Engineer: The target is a SnoaL-like domain-containing protein from Actinomycetota: MRTDNAVPARDARSADSRFSPTPFPLGELSEAFEVFEATVAQIAAEAHSDRAAGPAAWARFADLFTPDADYIEHALGTMHGREEIRPWIVKTMTRFPGDHMVAFPNLWTVFDAPTGRVIFEVDNPMCDPGDGSVITATNISIVTYAGDGLWQCEEDVYNPMEFGAAAMRWCDRARELGTLDDDAAQWASTFGRAFRG

The starting antibody Fv, numbered sequentially along each chain, is: VH: EVQLVESGGGLVQPGGSLRLSCAASGFSIFFYDIHWVRQAPGKGLEWVAYILSFQRLISYADSVKGRFTISADTSKNTAYLQMNSLRAEDTAVYYCARDSPELPGYFAYWGQGTLVTVSS VL: DIQMTQSPSSLSASVGDRVTITCRASQSIGNYLAWYQQKPGKAPKLLIYSASSLQSGVPSRFSGSRSGTDFTLTISSLQPEDFATYYCQQSVRYTLRATFGQGTKVEIK

Backbone model:
Amino acid sequence: MRTDNAVPARDARSADSRFSPTPFPLGELSEAFEVFEATVAQIAAEAHSDRAAGPAAWARFADLFTPDADYIEHALGTMHGREEIRPWIVKTMTRFPGDHMVAFPNLWTVFDAPTGRVIFEVDNPMCDPGDGSVITATNISIVTYAGDGLWQCEEDVYNPMEFGAAAMRWCDRARELGTLDDDAAQWASTFGRAFRG
Amino acid sequence: EVQLVESGGGLVQPGGSLRLSCAASGFSIFFYDIHWVRQAPGKGLEWVAYILSFQRLISYADSVKGRFTISADTSKNTAYLQMNSLRAEDTAVYYCARDSPELPGYFAYWGQGTLVTVSS
Amino acid sequence: DIQMTQSPSSLSASVGDRVTITCRASQSIGNYLAWYQQKPGKAPKLLIYSASSLQSGVPSRFSGSRSGTDFTLTISSLQPEDFATYYCQQSVRYTLRATFGQGTKVEIK
């Protein structure tokens, strides 16, 4: 592969320069990511222990990001700034299927210190529908560090059809078991049909 | 600074139509619940409808379902309430309201209101 | 639909009085209840959310509590600026409808 001019550097949003990753020491990046992981785990645990606390808990997720951070969500596009991330994450994670995802464990992690990035696969297991089964889907996330414990970008890479199909399987199983709640039933009848394909 | 400004109120005959606007500034309406809440003269508050654009969610009170249509134009950062087949009991001050990120379903921000009078 | 019943519909009080307003839900709504203050000719103002949490900028003399389906707004020492109408509002998972109580008018004695 030629290294001089054969493949131009990837444009981070055409002429948009807000996305300027920089190197960080591996130790600093790794420690910052451990805090990121622990914070998400704490938020998820709080939201699942008390549903009324879920909105306030998930609102703190946005505080992991710089004020002008980008969050790239493939089905929606890009949220520009912390104050677009905040309402989006709260409303997404406090409604079905988001409020039925009980944890977000990392399956594997890659540190890219030269660009200050962490790339990781995240599992999204759903709560027990009543028979001990675990219904899940995975995504790959890319987070870009800005220093001082804050992140300037997150991109979530996934197949939306796989997430929708997992949520529909959960609804179908819960229906069979007599545990299907009203919010999940409404989602299945309105949005969930698109994912049976 | 978050602001909501209603407009489009006025006098209309029964069976008529009117469109209300809620112009928003300081935030994008795409990510927030935008509600209409009305208050008849000397009466309490009555929730009318809401829209959450990014999730394509719309809901109406039974009293207006089939006659009122809520919509939003993100490019103008404006929500609308199209009111058709108006009745005398629709006479009210109409407020638009928004939630807060950590307080979904609670009305942290309100406009000044616009008066709709349905009278023959 | 969930109905919210407020009591009293009105009350008279003096500056410095402790004022208590009650709201009853027709079914369980958990902590999904807010309290609003409205002055004549003005839009409502959020005071309390999630039954007992104070909105930013609201004085600490306002408090909210819950017992089952009964919710209480308390003003510990009434001030001149607190003469207004107060509304409760239920919000059961914000994808559902909102419902207001009929209001409680607090008047100067």

Analyst: However plausible, all structures and binding effects here are computed, not measured.

Engineer: Consider heavy-chain S28N, F30R and F31L. Do they raise, lower or preserve binding?

Analyst: They raise predicted binding. In CDR-H1, N28 hydrogen-bonds to target E84, which serine only grazed. R30 trades a nonpolar contact with target L76 for hydrogen bonds to the backbone of L76 and T78, while L31 keeps phenylalanine's contacts. The added hydrogen bonds may help, though no replacement is tested alone. This becomes the parent.

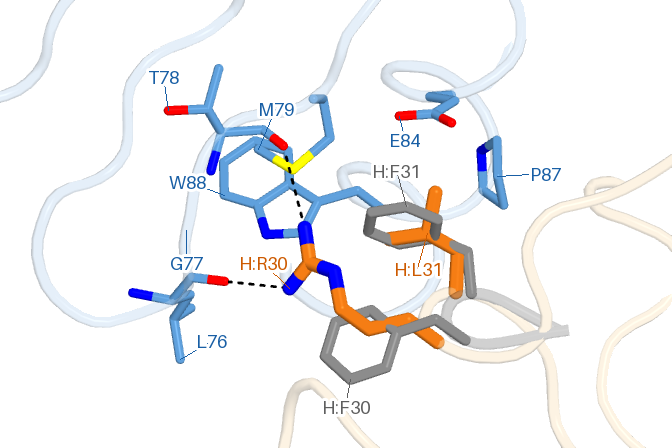
Heavy-chain F31L and F30R near target L76, T78, E84 and W88, with old side chains gray, new ones orange and target residues blue. The close-ups each come from a single predicted structure, whose polar contacts are dashed; a bond that most other predictions lack is treated as absent in the text.

Engineer: Do heavy-chain D33Y, Y50D and F54W strengthen the hold?

Analyst: No, predicted binding gets much weaker, with no reliable placement. In the parent, D33 forms salt bridges with target K91 and R95, F54 rests against target L76, W88 and K91, and Y50 is marginal. Lost charge pairing or tryptophan's bulk could be responsible.

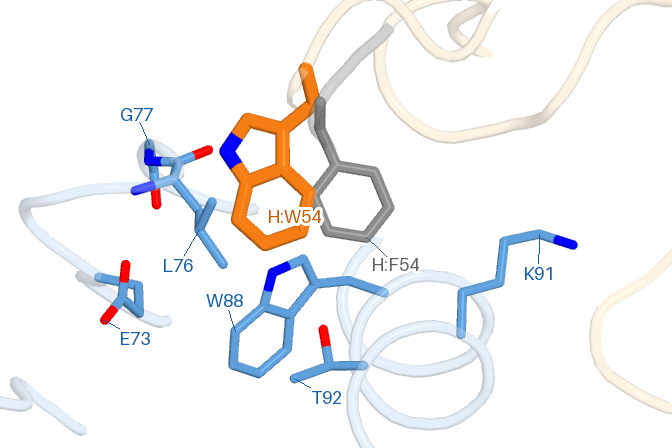
Heavy-chain F54W, overlaid on the parent's pose, near target L76, W88 and K91.

Engineer: Assume heavy-chain R30S and D99W, plus light-chain T95R. Is binding predicted to drop?

Analyst: Yes, steeply, and the pose becomes uncertain. Serine probably cannot reach R30's backbone partners, and tryptophan cannot form D99's salt bridge to target K91. T95 only brushed target Q186. The effects cannot be separated.

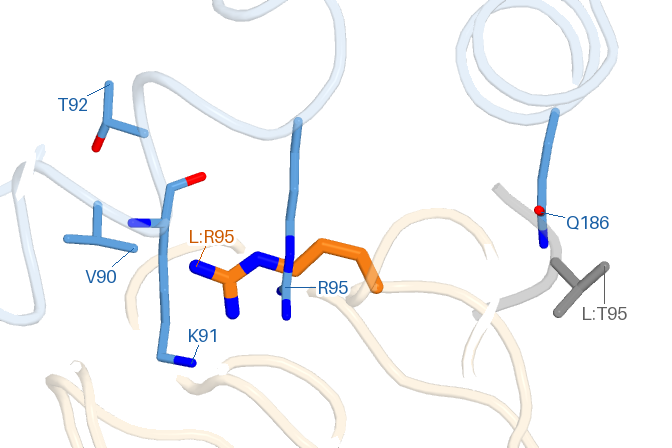
Light-chain T95R, overlaid on the parent's pose, near target K91, R95 and Q186.

Engineer: Evaluate heavy-chain R30K, D33S and F54N: better, worse or equivalent?

Analyst: A far worse binder in prediction, without a dependable pose. Lysine keeps R30's charge but has fewer hydrogen-bond donors, serine removes D33's charge, and asparagine gives up the ring lying against target L76 and W88. Any could contribute.

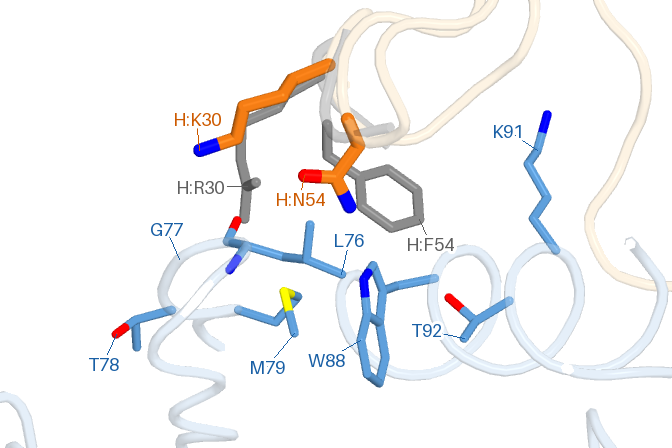
Heavy-chain F54N and R30K near target L76, T78, W88 and K91.

Engineer: Do heavy-chain R30F, L31V and P104D make it bind better?

Analyst: No, it is predicted to bind far worse. F30 loses arginine's backbone hydrogen bonds, and the shorter V31 no longer reaches target E84. D104 in CDR-H3 gains salt bridges to target K91 and R95 and a hydrogen bond to T94, but heavy-chain Q55 loses its bond to K91's backbone. Extra salt bridges evidently don't guarantee improvement.

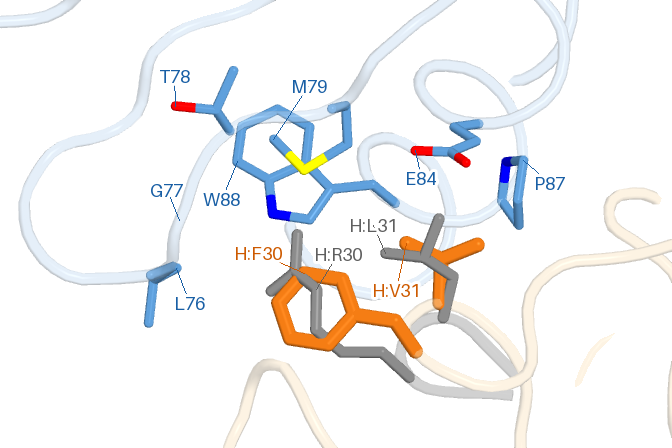
Heavy-chain L31V and R30F near target L76, M79, E84 and W88.

Engineer: Consider light-chain R93Y. Does it raise, lower or preserve binding?

Analyst: It preserves predicted binding. Tyrosine removes a positive charge near target R51, keeps the hydrogen bond to target T94's backbone, and adds contacts with T94 and R95. Heavy-chain N28 loses its bond to target E84, perhaps offsetting that. The parent stays.

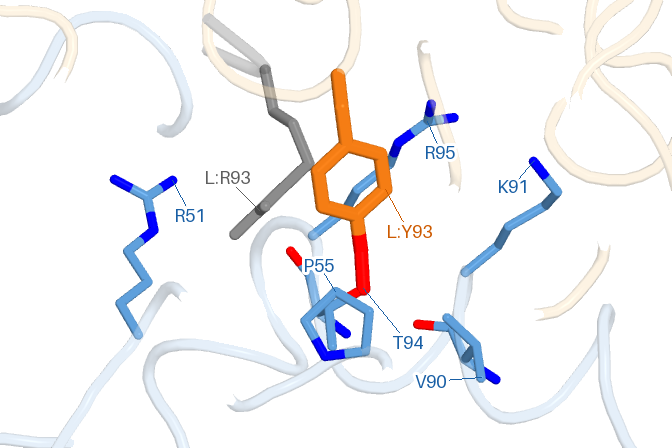
Light-chain R93Y near target R51, T94 and R95.

Engineer: Do heavy-chain Y32W and L57Y, with light-chain Y94W, strengthen the hold?

Analyst: No, computed binding gets much weaker. W32 and Y57 still meet target P87 and F191, respectively, while W94 loses a faint contact with target D183. Heavy-chain Q55 and P101 lose contacts with target K91 and P87, suggesting the larger rings disturb the fit.

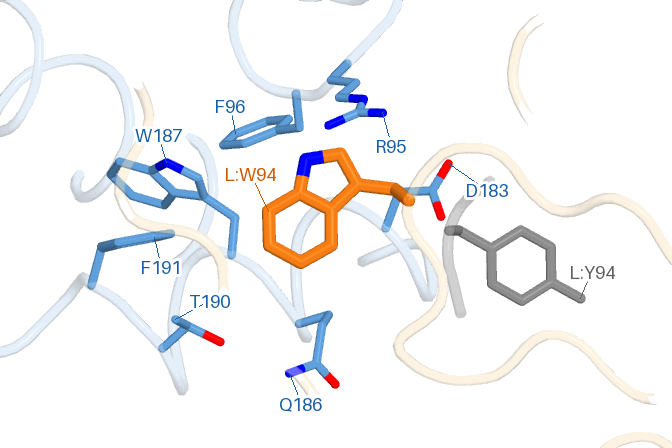
Light-chain Y94W near target R95, D183 and Q186.

Engineer: Assume heavy-chain D33N with light-chain R93K and Y94I. Is binding predicted to drop?

Analyst: Yes, sharply, with no trustworthy pose. K93 stays positive, and Y94 made little contact. Asparagine has roughly aspartate's shape but cannot form salt bridges with target K91 and R95, so D33's charge is the leading suspect, though never isolated.

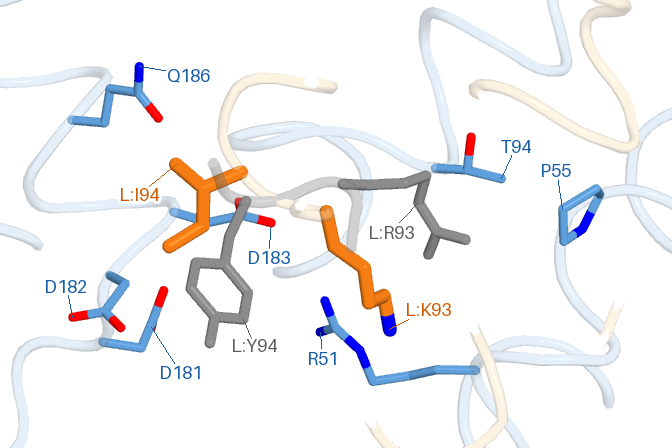
Light-chain R93K and Y94I, overlaid on the parent's pose, near target R51, T94 and D183.

Engineer: Evaluate heavy-chain R56G: better, worse or equivalent?

Analyst: Equivalent, as modelled. This CDR-H2 position only skims target F191 with either residue, so the side chain seems to contribute little. The parent keeps R56.

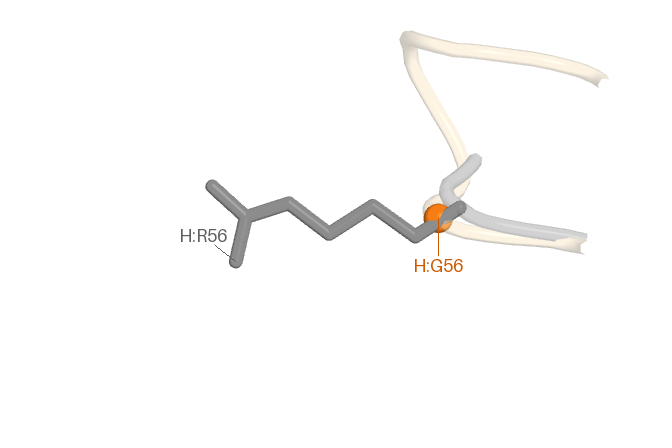
Heavy-chain R56G, with no target residue close enough to draw.

Engineer: Does heavy-chain Q55M make it bind better?

Analyst: Yes, predicted binding goes up. Glutamine hydrogen-bonded to target K91's backbone; methionine instead lies against that residue, and neighboring heavy-chain F54 gains contact with target T92. Lysine's long hydrocarbon stem plausibly suits a flexible, nonpolar partner. This is the new parent.

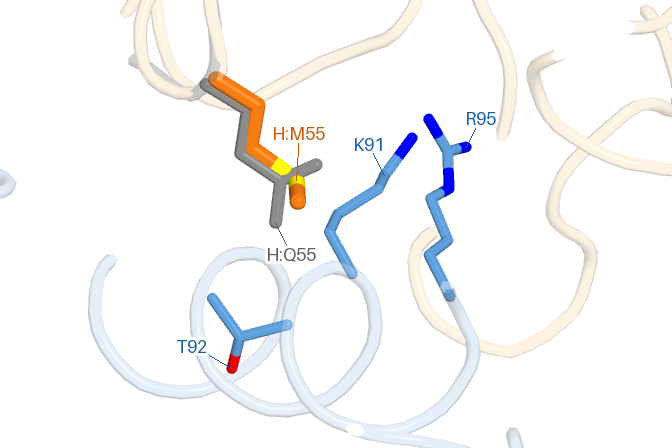
Heavy-chain Q55M near target K91, T92 and R95.

Engineer: Consider heavy-chain Y50Q and L52K with light-chain R93E. Do they raise, lower or preserve binding?

Analyst: They lower predicted binding greatly and leave the placement unresolved. Y50 hardly met target R95, and E93 should relieve repulsion from that arginine. But L52 leaned on target K91, so lysine there may set like charges together.

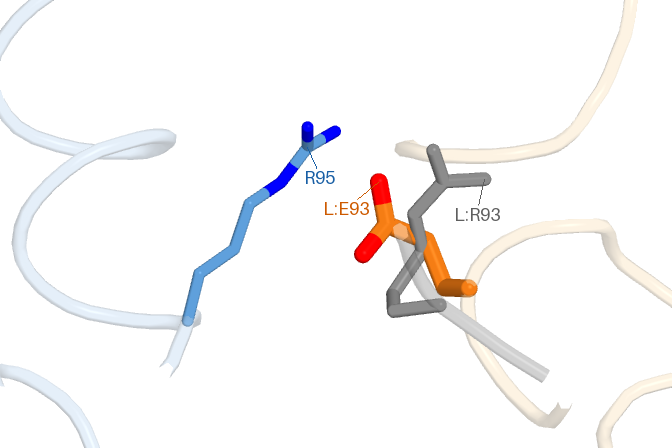
Light-chain R93E, overlaid on the parent's pose, near target R95.

Engineer: Does heavy-chain P104V, with light-chain R93Y and A98Y, strengthen the hold?

Analyst: Yes, it strengthens predicted binding. V104 keeps proline's contact with target P55 and adds T94. Y93 meets both and removes a positive charge near target R95; position 98 makes no lasting contact either way. Heavy-chain L57 shifts from target F191 to R95, and heavy-chain I58's backbone bonds to target Q186. R93Y alone was neutral in an earlier parent, so credit remains unassigned. All three carry forward.

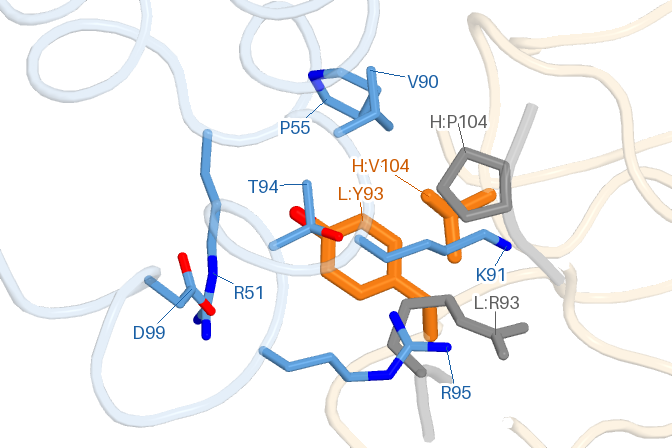
Light-chain R93Y and heavy-chain P104V near target P55, T94 and R95.

Engineer: Assume heavy-chain R56G in this parent. Is binding predicted to drop?

Analyst: No, it is predicted to stay level. R56 now rests against target F191. Glycine loosens that contact, and heavy-chain V104 loses target T94, so neither contact appears essential. The parent stands.

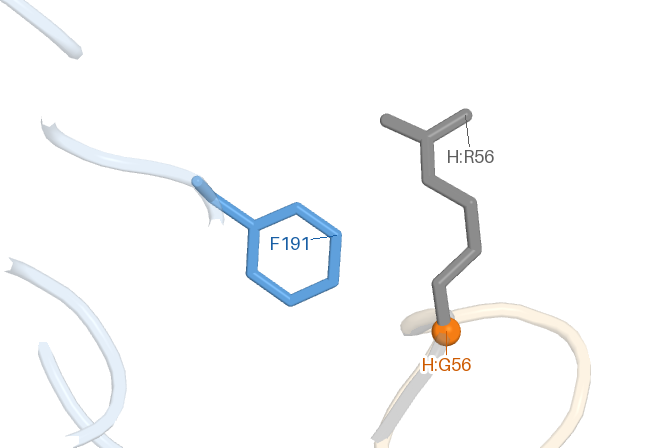
Heavy-chain R56G near target F191.

Engineer: Evaluate heavy-chain V104F: better, worse or equivalent?

Analyst: A far worse predicted binder. Phenylalanine keeps target P55 and T94 and adds V90 and K91. However, heavy-chain D33 fits less closely against K91, heavy-chain I58 loses its bond to target Q186, and light-chain L96 leaves target D183. The ring probably wedges the surfaces apart.

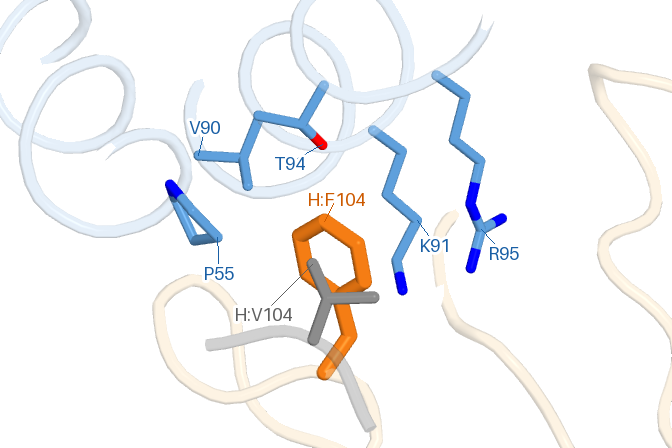
Heavy-chain V104F near target P55, V90, K91 and T94.

Engineer: Which design is best overall?

Analyst: The one with heavy-chain S28N, F30R, F31L, Q55M and P104V and light-chain R93Y and A98Y. Its predicted binding is far better than the start's, with a confidently modelled interface: VH: EVQLVESGGGLVQPGGSLRLSCAASGFNIRLYDIHWVRQAPGKGLEWVAYILSFMRLISYADSVKGRFTISADTSKNTAYLQMNSLRAEDTAVYYCARDSPELVGYFAYWGQGTLVTVSS VL: DIQMTQSPSSLSASVGDRVTITCRASQSIGNYLAWYQQKPGKAPKLLIYSASSLQSGVPSRFSGSRSGTDFTLTISSLQPEDFATYYCQQSVYYTLRYTFGQGTKVEIK

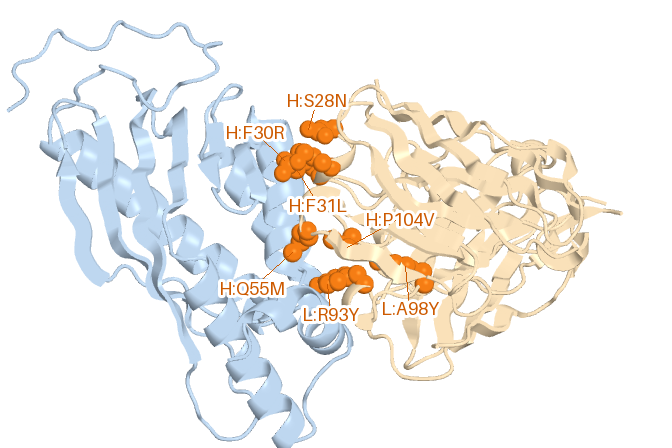
The whole final complex, target pale blue and binder pale orange, with changed side chains as orange spheres.

Engineer: What does this target want from a binder?

Analyst: The predictions favor surrounding target K91 and R95 with acidic partners, heavy-chain D33 and D99, and nonpolar ones, heavy-chain L52, F54, M55 and L57. They also favor heavy-chain R30 as a donor to target L76's backbone, heavy-chain L31 against target M79, P87 and W88, and compact heavy-chain V104 beside light-chain Y93 at target P55 and T94. Heavy-chain position 56 tolerates glycine.

They disfavor phenylalanine at heavy-chain 104. On evidence from combined replacements only, they also disfavor removing either aspartate, putting lysine at heavy-chain 52, or enlarging several contact residues at once.